The target is a T9SS type A sorting domain-containing protein from Kaistella carnis.

Target sequence: MQITQSVLAVSDSQKSQVSVYPNPTSDFIKIQNVKELQNVRIFDMSGKIVNETSSSHIDVRNLSAGQYILNIYSGNEVISRKFIKK

Starting nanobody, numbered sequentially along the chain: QVQLVESGGGLVQAGGSLRLSCAASGFTFIILEMAWYRQAPGKEREWVAAISSREGLTRYADSVKGRFTISRDNAKNTVYLQMNSLKPEDTAVYYCNVFELLPDGELRYYWGQGTQVTVSA

Computed backbone of the complex, before any changes:
């Protein structure tokens, strides 16, 4: 018997209001509606961490244009969001 | 198909140690991060530790920092949790968690079935 996988724990439904803006962006992103922000990791599409910070206001001017993934560590959960850098 | 196989749980006295393992397989693209969570009876599931796949960068919940160590074997997509100085408050089901980026840009989390850790006073 194979381990049956739950596909969705990337975003908790209780945290569905967590947002990242502006999207797309050129300069900065801001994380809104997150409680107890502990940490943020930003991954590029190759899976490389390109930024890690504890701030909800994040300078992204140095990122190449493309799609990125945020993992947002908030209290007892991790919430994932995507954004586009121009 | 994705498989997560957890092992290493058990009964231990306070002050003791356990080492959990989780072997992950069947992923189609990139594993971004591997992690451990736990859930005690009547409590919410809580994050314990995480390790990034490419860089091996670790993070820990404050309640376990200094006592638990997450590590991984890159070649086998296996993550470990070394638990030292165990306390009764660490009693919980421990779940392996893997975060995958799929080729089409979709993000998926996968959970194991959990392994019981019981720490007696």
């Amino acid at each position: 018997m194979q381990i049956t996988q739950s596909v969705l724990a990337v975003s908790d439904s209780q945290k569905s209001q967590v947002s990242v803006y502006p999207n797309p962006t050129s300069d900065f992103i801001k994380i809104q509606n997150v409680k107890e922000l502990q940490n943020v990791r930003i991954f590029d599409m190759s899976g490389k961490i390109v930024n890690e910070t504890s701030s909800s206001h994040i300078d992204v001017r140095n990122l190449s244009a493309g799609q990125y993934i945020l993992n947002i560590y908030s209290g007892n959960e991790v919430i994932s969001r995507k954004f586009i850098k121009k | 198909q994705v498989q997560l196989v957890e092992s290493g749980g058990g009964l231990v006295q306070a002050g003791g140690s356990l080492r959990l393992s989780c072997a992950a397989s069947g992923f189609t693209f990139i594993i971004l991060e591997m992690a451990w969570y736990r859930q005690a009876p009547g409590k919410e599931r809580e994050w314990v530790a995480a390790i990034s796949s490419r860089e091996g960068l670790t993070r820990y919940a404050d309640s376990v920092k200094g006592r638990f160590t997450i590590s991984r074997d890159n070649a086998k997509n296996t993550v470990y949790l070394q638990m030292n100085s165990l306390k009764p408050e660490d009693t919980a089901v421990y779940y392996c968690n893997v975060f995958e980026l799929l080729p089409d840009g979709e993000l998926r989390y996968y959970w194991g079935q959990g392994t019981q850790v019981t720490v007696s006073a």

All structures and effects on binding described here came from computer prediction, not from laboratory measurement.

## Design 1: Gly105→Trp

For Gly105→Trp, in the binder's CDR3, the computed result was tighter binding. Glycine had offered only a backbone hydrogen bond to target Lys82. Tryptophan kept that bond and laid its rings against target Met45, Gln67, Ile69, Lys82, Phe83 and Ile84, probably burying a largely nonpolar patch that glycine could not cover. This design became the template, the best so far and the basis for further mutation.

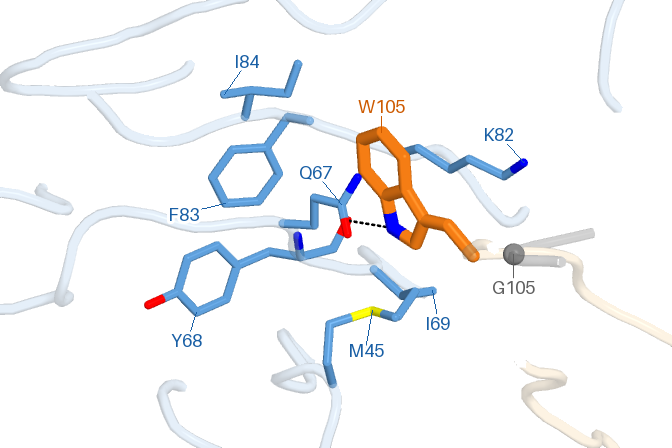
Gly105→Trp beside target Met45, Gln67, Ile69, Lys82, Phe83 and Ile84, with the old residue in gray, the new one in orange and the target in blue. Here and below, any dashes link polar atoms that lie close in one sampled model; the text goes by what most predictions agree on, which may be fewer bonds.

## Design 2: Leu101→Lys

According to the model, Leu101→Lys in CDR3 lowered binding relative to the template. Lysine still lay against target Met45 and Ile69, but brought a charge to these nonpolar partners. Binder Trp105 also lost touch with target Phe83 and Ile84, although it gained a hydrogen bond to Gln67. Leucine was retained.

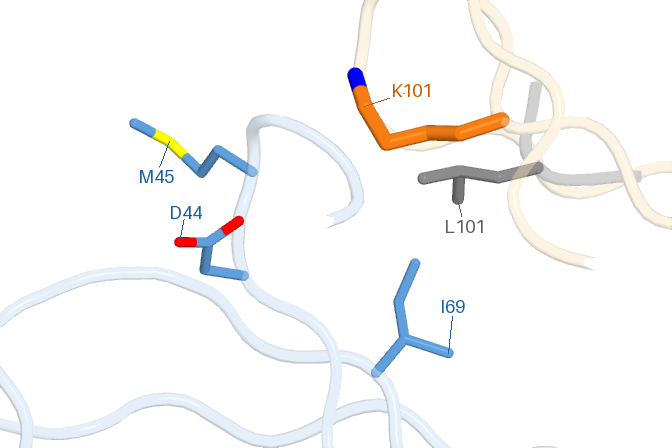
Leu101→Lys near target Asp44, Met45 and Ile69.

## Design 3: Ser52→Gln

With Ser52→Gln introduced in CDR2, predicted affinity fell sharply. Serine had rested against target Ile49, whereas the mutant could not be placed reliably on the target. The longer glutamine may have lacked room, though no dependable structure showed this. The template was unchanged.

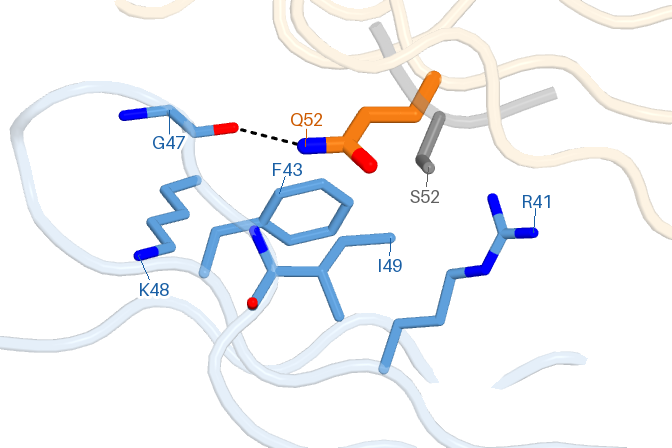
Ser52→Gln near target Arg41, Phe43, Gly47, Lys48 and Ile49.

## Design 4: Arg54→Ser

Swapping Arg54→Ser in CDR2 gave a much weaker predicted binder. Arginine had donated a hydrogen bond to the backbone of target Ser46 and stretched along Gly47 and Lys48. Serine was presumably too short to hold this loop, and the model found no convincing binding arrangement. Arginine stayed.

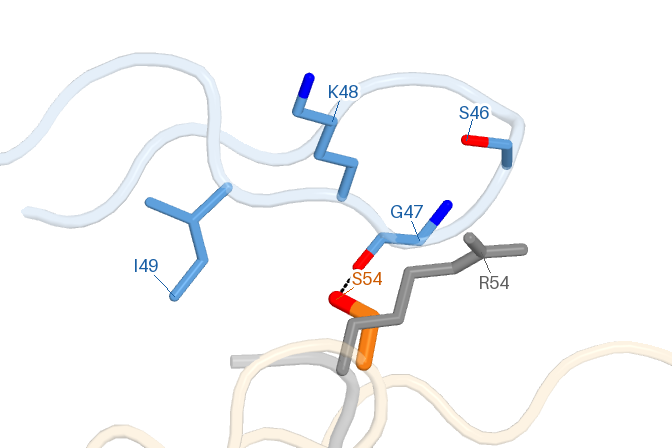
Arg54→Ser beside target Ser46, Gly47, Lys48 and Ile49.

## Design 5: Glu33→Ser

Glu33→Ser, in CDR1, greatly destabilized the modelled complex. Glutamate had formed a salt bridge with target Arg41, hydrogen-bonded to Asn71 and Tyr73, and leaned on Tyr73. Serine has neither the charge nor the reach for this network, which likely explains why the binder's position became uncertain. The mutation was discarded.

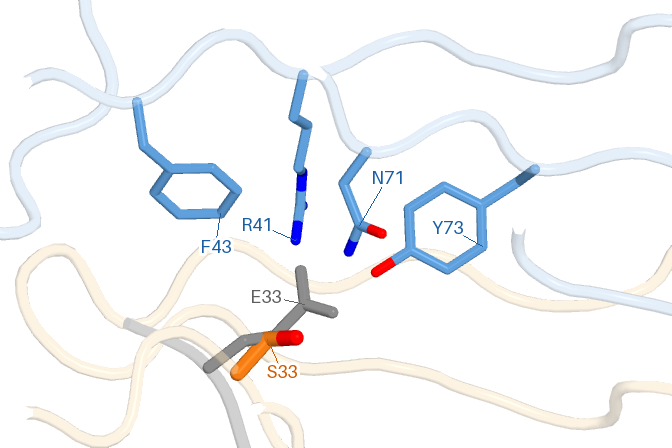
Glu33→Ser among target Arg41, Phe43, Asn71 and Tyr73.

## Design 6: Ile51→Thr

The computed effect of Ile51→Thr in CDR2 was far weaker binding. Both residues only grazed target Arg41, so direct contacts did not explain the loss. Elsewhere, binder Trp47 lost its backbone hydrogen bond with target Asn76 and its packing against Val78, while some other contacts formed. Isoleucine may have supported the binder's own structure, and it was kept.

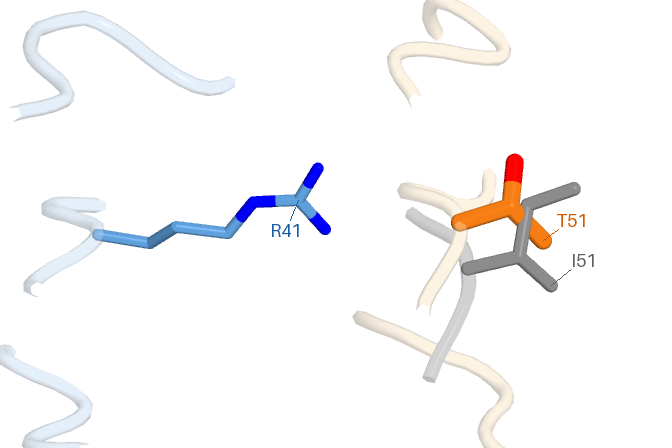
Ile51→Thr near target Arg41.

## Design 7: Leu107→Val

In the model, binding dropped steeply after Leu107→Val in CDR3. Leucine had touched target Ile69 and Lys82; the shorter valine touched Ile69 and Ser80. Binder Glu106 gained a salt bridge with target Lys82, but binder Trp47 lost its hold on target Tyr73, Asn76 and Val78. Leucine's length seemed to help seat the binder, and it remained.

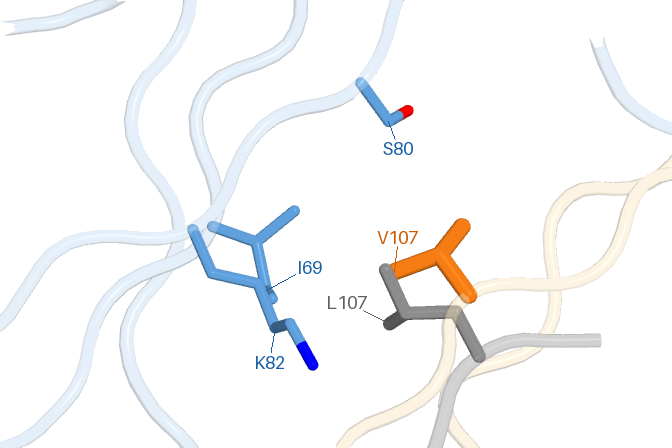
Leu107→Val beside target Ile69, Ser80 and Lys82.

## Design 8: Leu101→Phe

Introducing Leu101→Phe reduced the predicted affinity. The ring met the same target residues as leucine, Met45 and Ile69, but binder Trp105 came away from target Ile69 and Ile84. As with lysine, the replacement appeared to disturb the nearby tryptophan, so being nonpolar was not enough. The template stood.

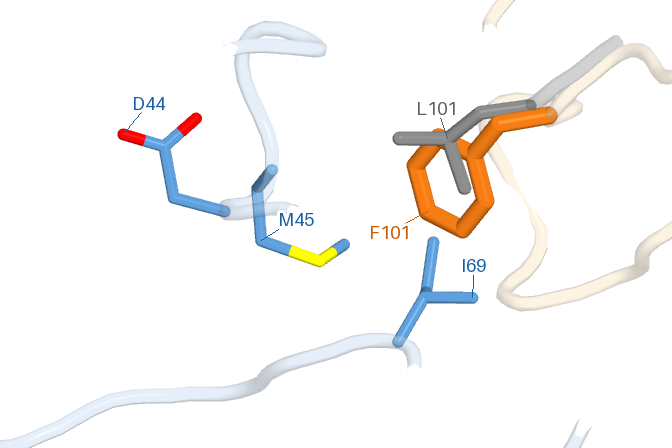
Leu101→Phe near target Asp44, Met45 and Ile69.

## Design 9: Glu55→Val

After the CDR2 swap Glu55→Val, the binder was predicted to be far weaker. Glutamate had both touched target Ile49 and hydrogen-bonded to its backbone. A valine side chain cannot make that bond, a plausible reason why no trustworthy complex emerged. Glutamate was retained.

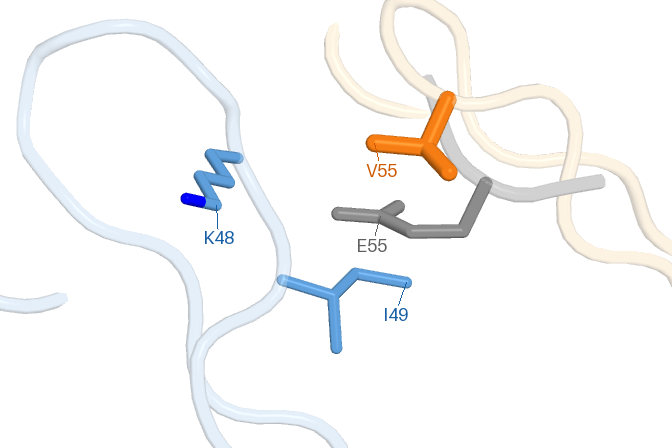
Glu55→Val beside target Lys48 and Ile49.

## Design 10: Tyr109→His

Tyr109→His, in CDR3, strongly stabilized the predicted complex. Tyrosine had hydrogen-bonded to target Ser80, yet histidine made no persistent contact with the target. The only gain, binder Arg59 against target Arg41, hardly explained so large an effect. The smaller ring may have let CDR3 settle more comfortably. This design became the template.

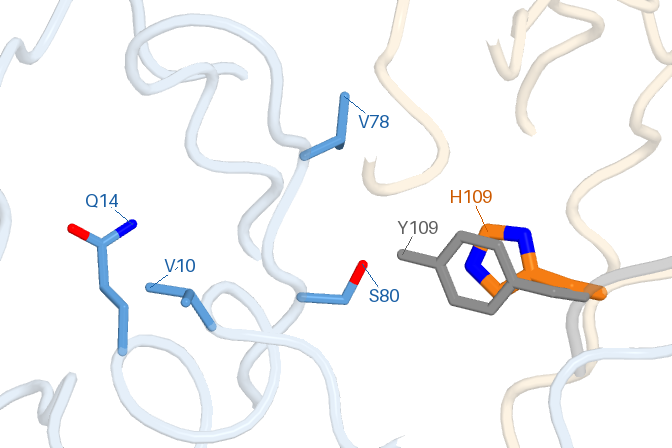
Tyr109→His near target Val10, Gln14, Val78 and Ser80.

## Design 11: Phe99→Tyr

Much weaker binding was computed for Phe99→Tyr in CDR3. Phenylalanine had packed against target Ile69, Asn71 and Ser80. Tyrosine added a hydrogen bond to Ser80 but left Ile69, which binder Leu32 now touched. The new bond apparently did not repay the cost of fitting a larger, more polar side chain here, and the mutation was dropped.

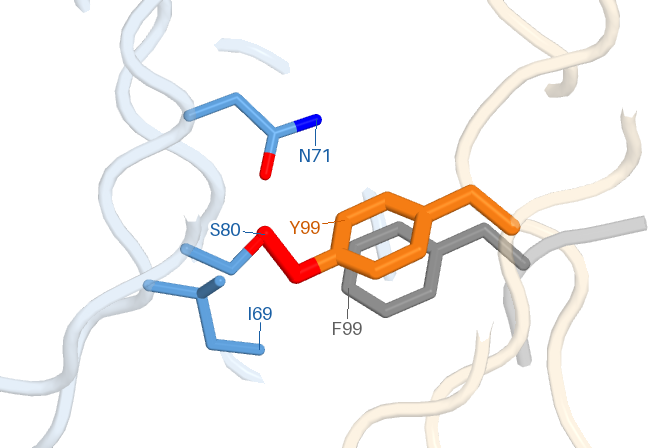
Phe99→Tyr beside target Ile69, Asn71 and Ser80.

## Design 12: Trp105→Val

By the model's estimate, Trp105→Val left binding far below that of the template. Valine preserved the backbone hydrogen bond to target Lys82 and still touched Met45, Gln67 and Lys82, but no longer reached Ile69, Phe83 or Ile84. The patch seemed to need a broad side chain, and tryptophan stayed.

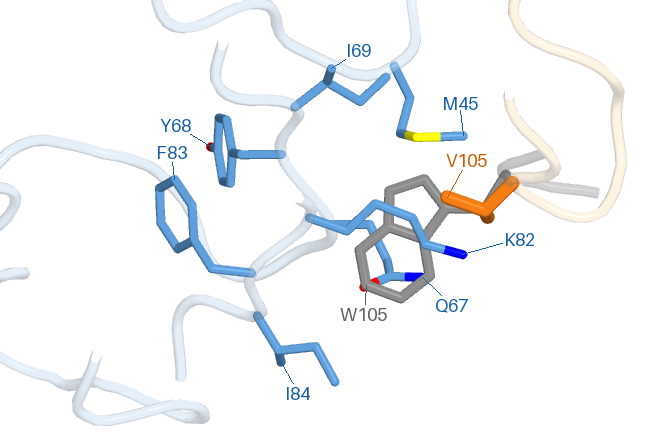
Trp105→Val beside target Met45, Gln67, Ile69, Lys82, Phe83 and Ile84.

## Design 13: Arg54→Gly

With Arg54→Gly in place, expected affinity fell steeply. In this template, arginine had hydrogen-bonded to both the backbone and side chain of target Ser46 while lying along Gly47 and Lys48. Glycine, like serine, left the binding arrangement unresolved, again suggesting that this loop needed a long hydrogen-bond donor. Arginine was kept.

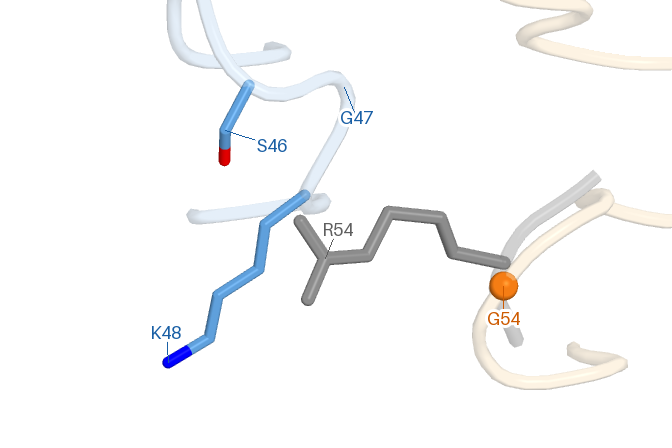
Arg54→Gly beside target Ser46, Gly47 and Lys48.

## Design 14: Leu107→Asp

The Leu107→Asp swap produced a far weaker predicted binder. Aspartate might have paired with target Lys82, but it replaced leucine's nonpolar contact with Ile69 by a short, charged group, and the model could not dock it with confidence. Together with valine, this suggested a need for both length and nonpolar character. The template was unchanged.

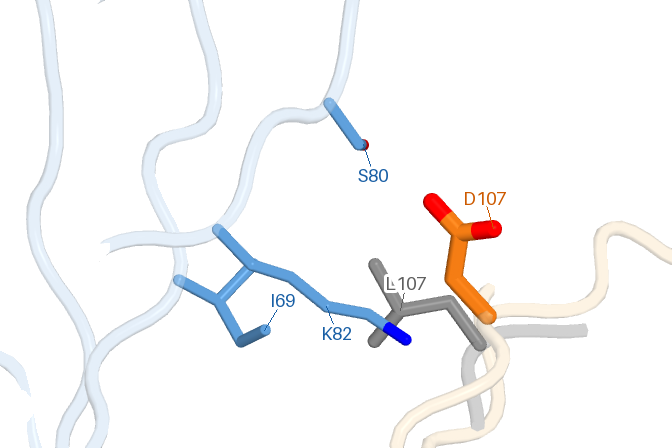
Leu107→Asp beside target Ile69, Ser80 and Lys82.

## Design 15: Leu101→Met

Leu101→Met severely destabilized the computed complex. Methionine kept the contacts with target Met45 and Ile69, but the binder shifted on the target, and binder Glu46 and Trp47 lost contacts around target Asn76 and Glu77. Lysine, phenylalanine and methionine had all touched the same partners as leucine and fared worse, pointing to a preference for its compact, branched shape. Leucine remained.

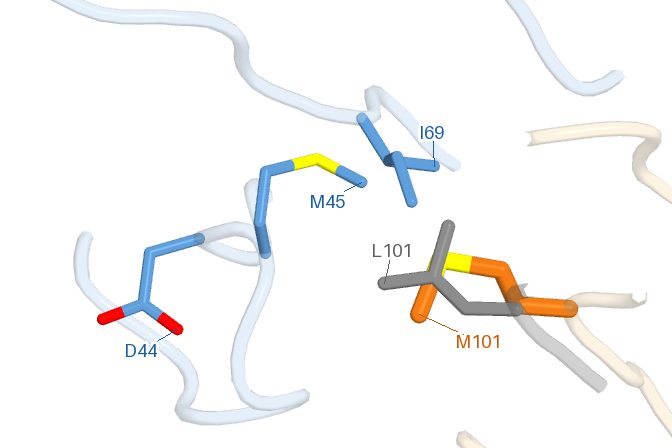
Leu101→Met near target Asp44, Met45 and Ile69.

## Design 16: Trp105→Leu

For Trp105→Leu, the calculation gave far weaker binding. Leucine retained the backbone hydrogen bond to target Lys82 but packed only against Met45. The binder also moved, and its Ile30 left target Ser46. Like valine, leucine was probably too small to span the patch, so tryptophan was kept.

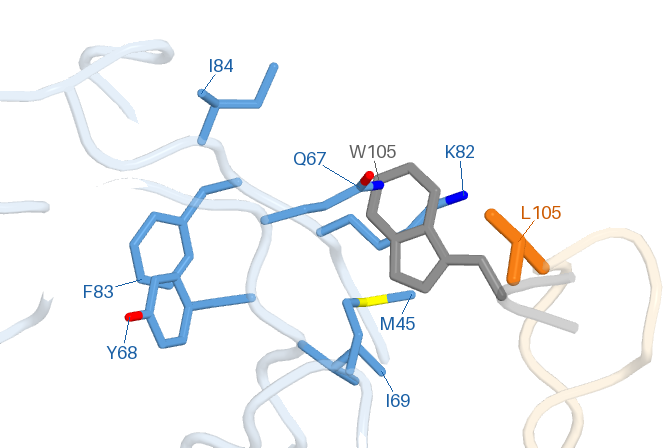
Trp105→Leu beside target Met45, Gln67, Ile69, Lys82, Phe83 and Ile84.

## Design 17: Phe99→Leu

Modelled binding rose after Phe99→Leu. Leucine only brushed target Asn71 and Ser80 and gave up phenylalanine's contact with Ile69. Binder Leu32 reached target Ile69 and binder Trp47 packed against target Asn76, while binder Trp105 left target Ile69 and binder Leu107 left target Lys82. These exchanges gave no clear explanation, though relief of crowding would also fit the result with the larger tyrosine. This design became the template.

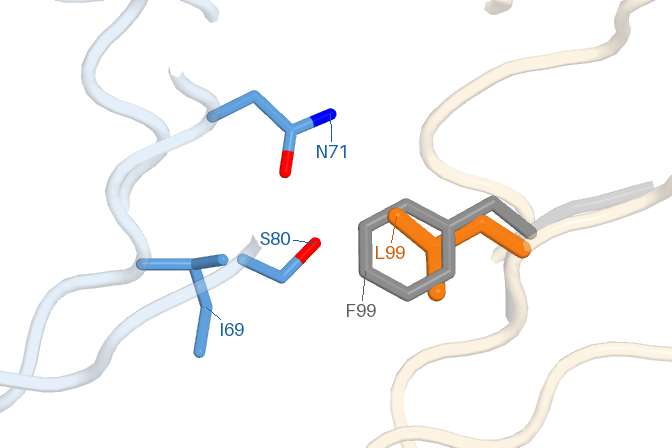
Phe99→Leu beside target Ile69, Asn71 and Ser80.

## Design 18: Leu99→Ile

Once Leu99→Ile was introduced, predicted affinity declined. Isoleucine grazed target Asn71 but no longer Ser80, and binder Trp105 regained target Ile69. These small changes did not account for the loss. Because the two residues are isomers, branching close to the backbone may have been the difficulty. Leucine was retained.

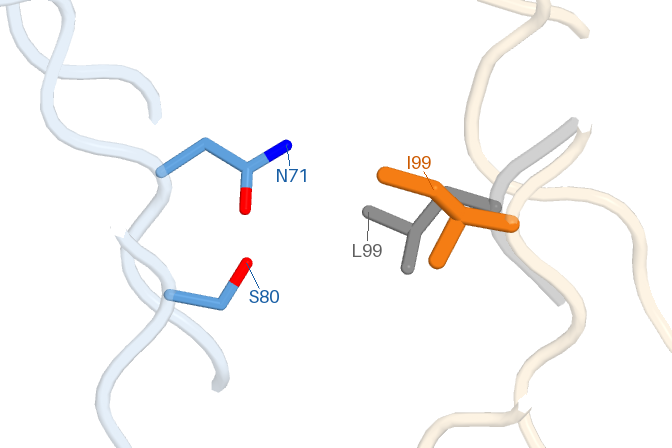
Leu99→Ile near target Asn71 and Ser80.

## The final design

The best design overall was design 17, carrying Phe99→Leu/Gly105→Trp/Tyr109→His. It was predicted to bind far better than the starting nanobody, with a confidently modelled interface.

Final sequence: QVQLVESGGGLVQAGGSLRLSCAASGFTFIILEMAWYRQAPGKEREWVAAISSREGLTRYADSVKGRFTISRDNAKNTVYLQMNSLKPEDTAVYYCNVLELLPDWELRHYWGQGTQVTVSA

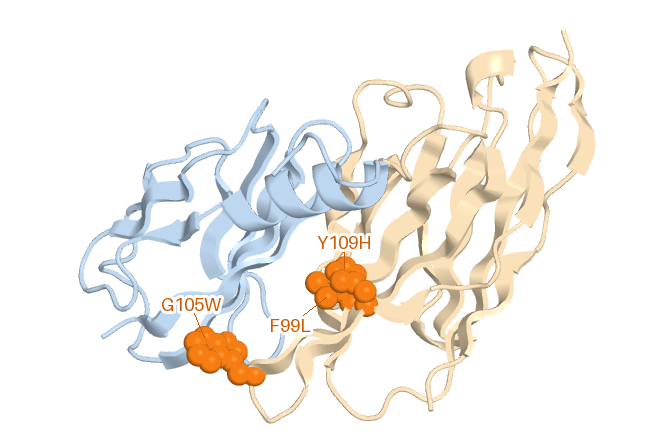
The whole final complex, with the target in pale blue, the binder in pale orange and the side chains that differ from the start as orange spheres.

## What the target wants from a binder

The predictions favored a broad aromatic side chain at binder position 105, where tryptophan covered target Met45, Gln67, Lys82, Phe83 and Ile84. Beside it, they favored leucine at 101 against target Met45 and Ile69, and at 107 against Ile69.

On the polar side, the model favored keeping binder Glu33 for target Arg41 and Tyr73, binder Arg54 for the target's Ser46–Lys48 loop, and binder Glu55 for the backbone of target Ile49. Small Ser52 and nonpolar Ile51 were preferred to the replacements tried. The binder's framework residue Trp47 lay across target Tyr73 and Asn76–Val78, although it was never mutated.

Near target Ser80, the predictions favored less bulk, with leucine at binder position 99 and histidine at 109, even though tyrosine at either position could form a hydrogen bond. They disfavored shrinking position 105, shortening the charged residues at 33, 54 and 55, enlarging 52, placing charge at 101 or 107, and assuming that any similar nonpolar residue could stand in for leucine.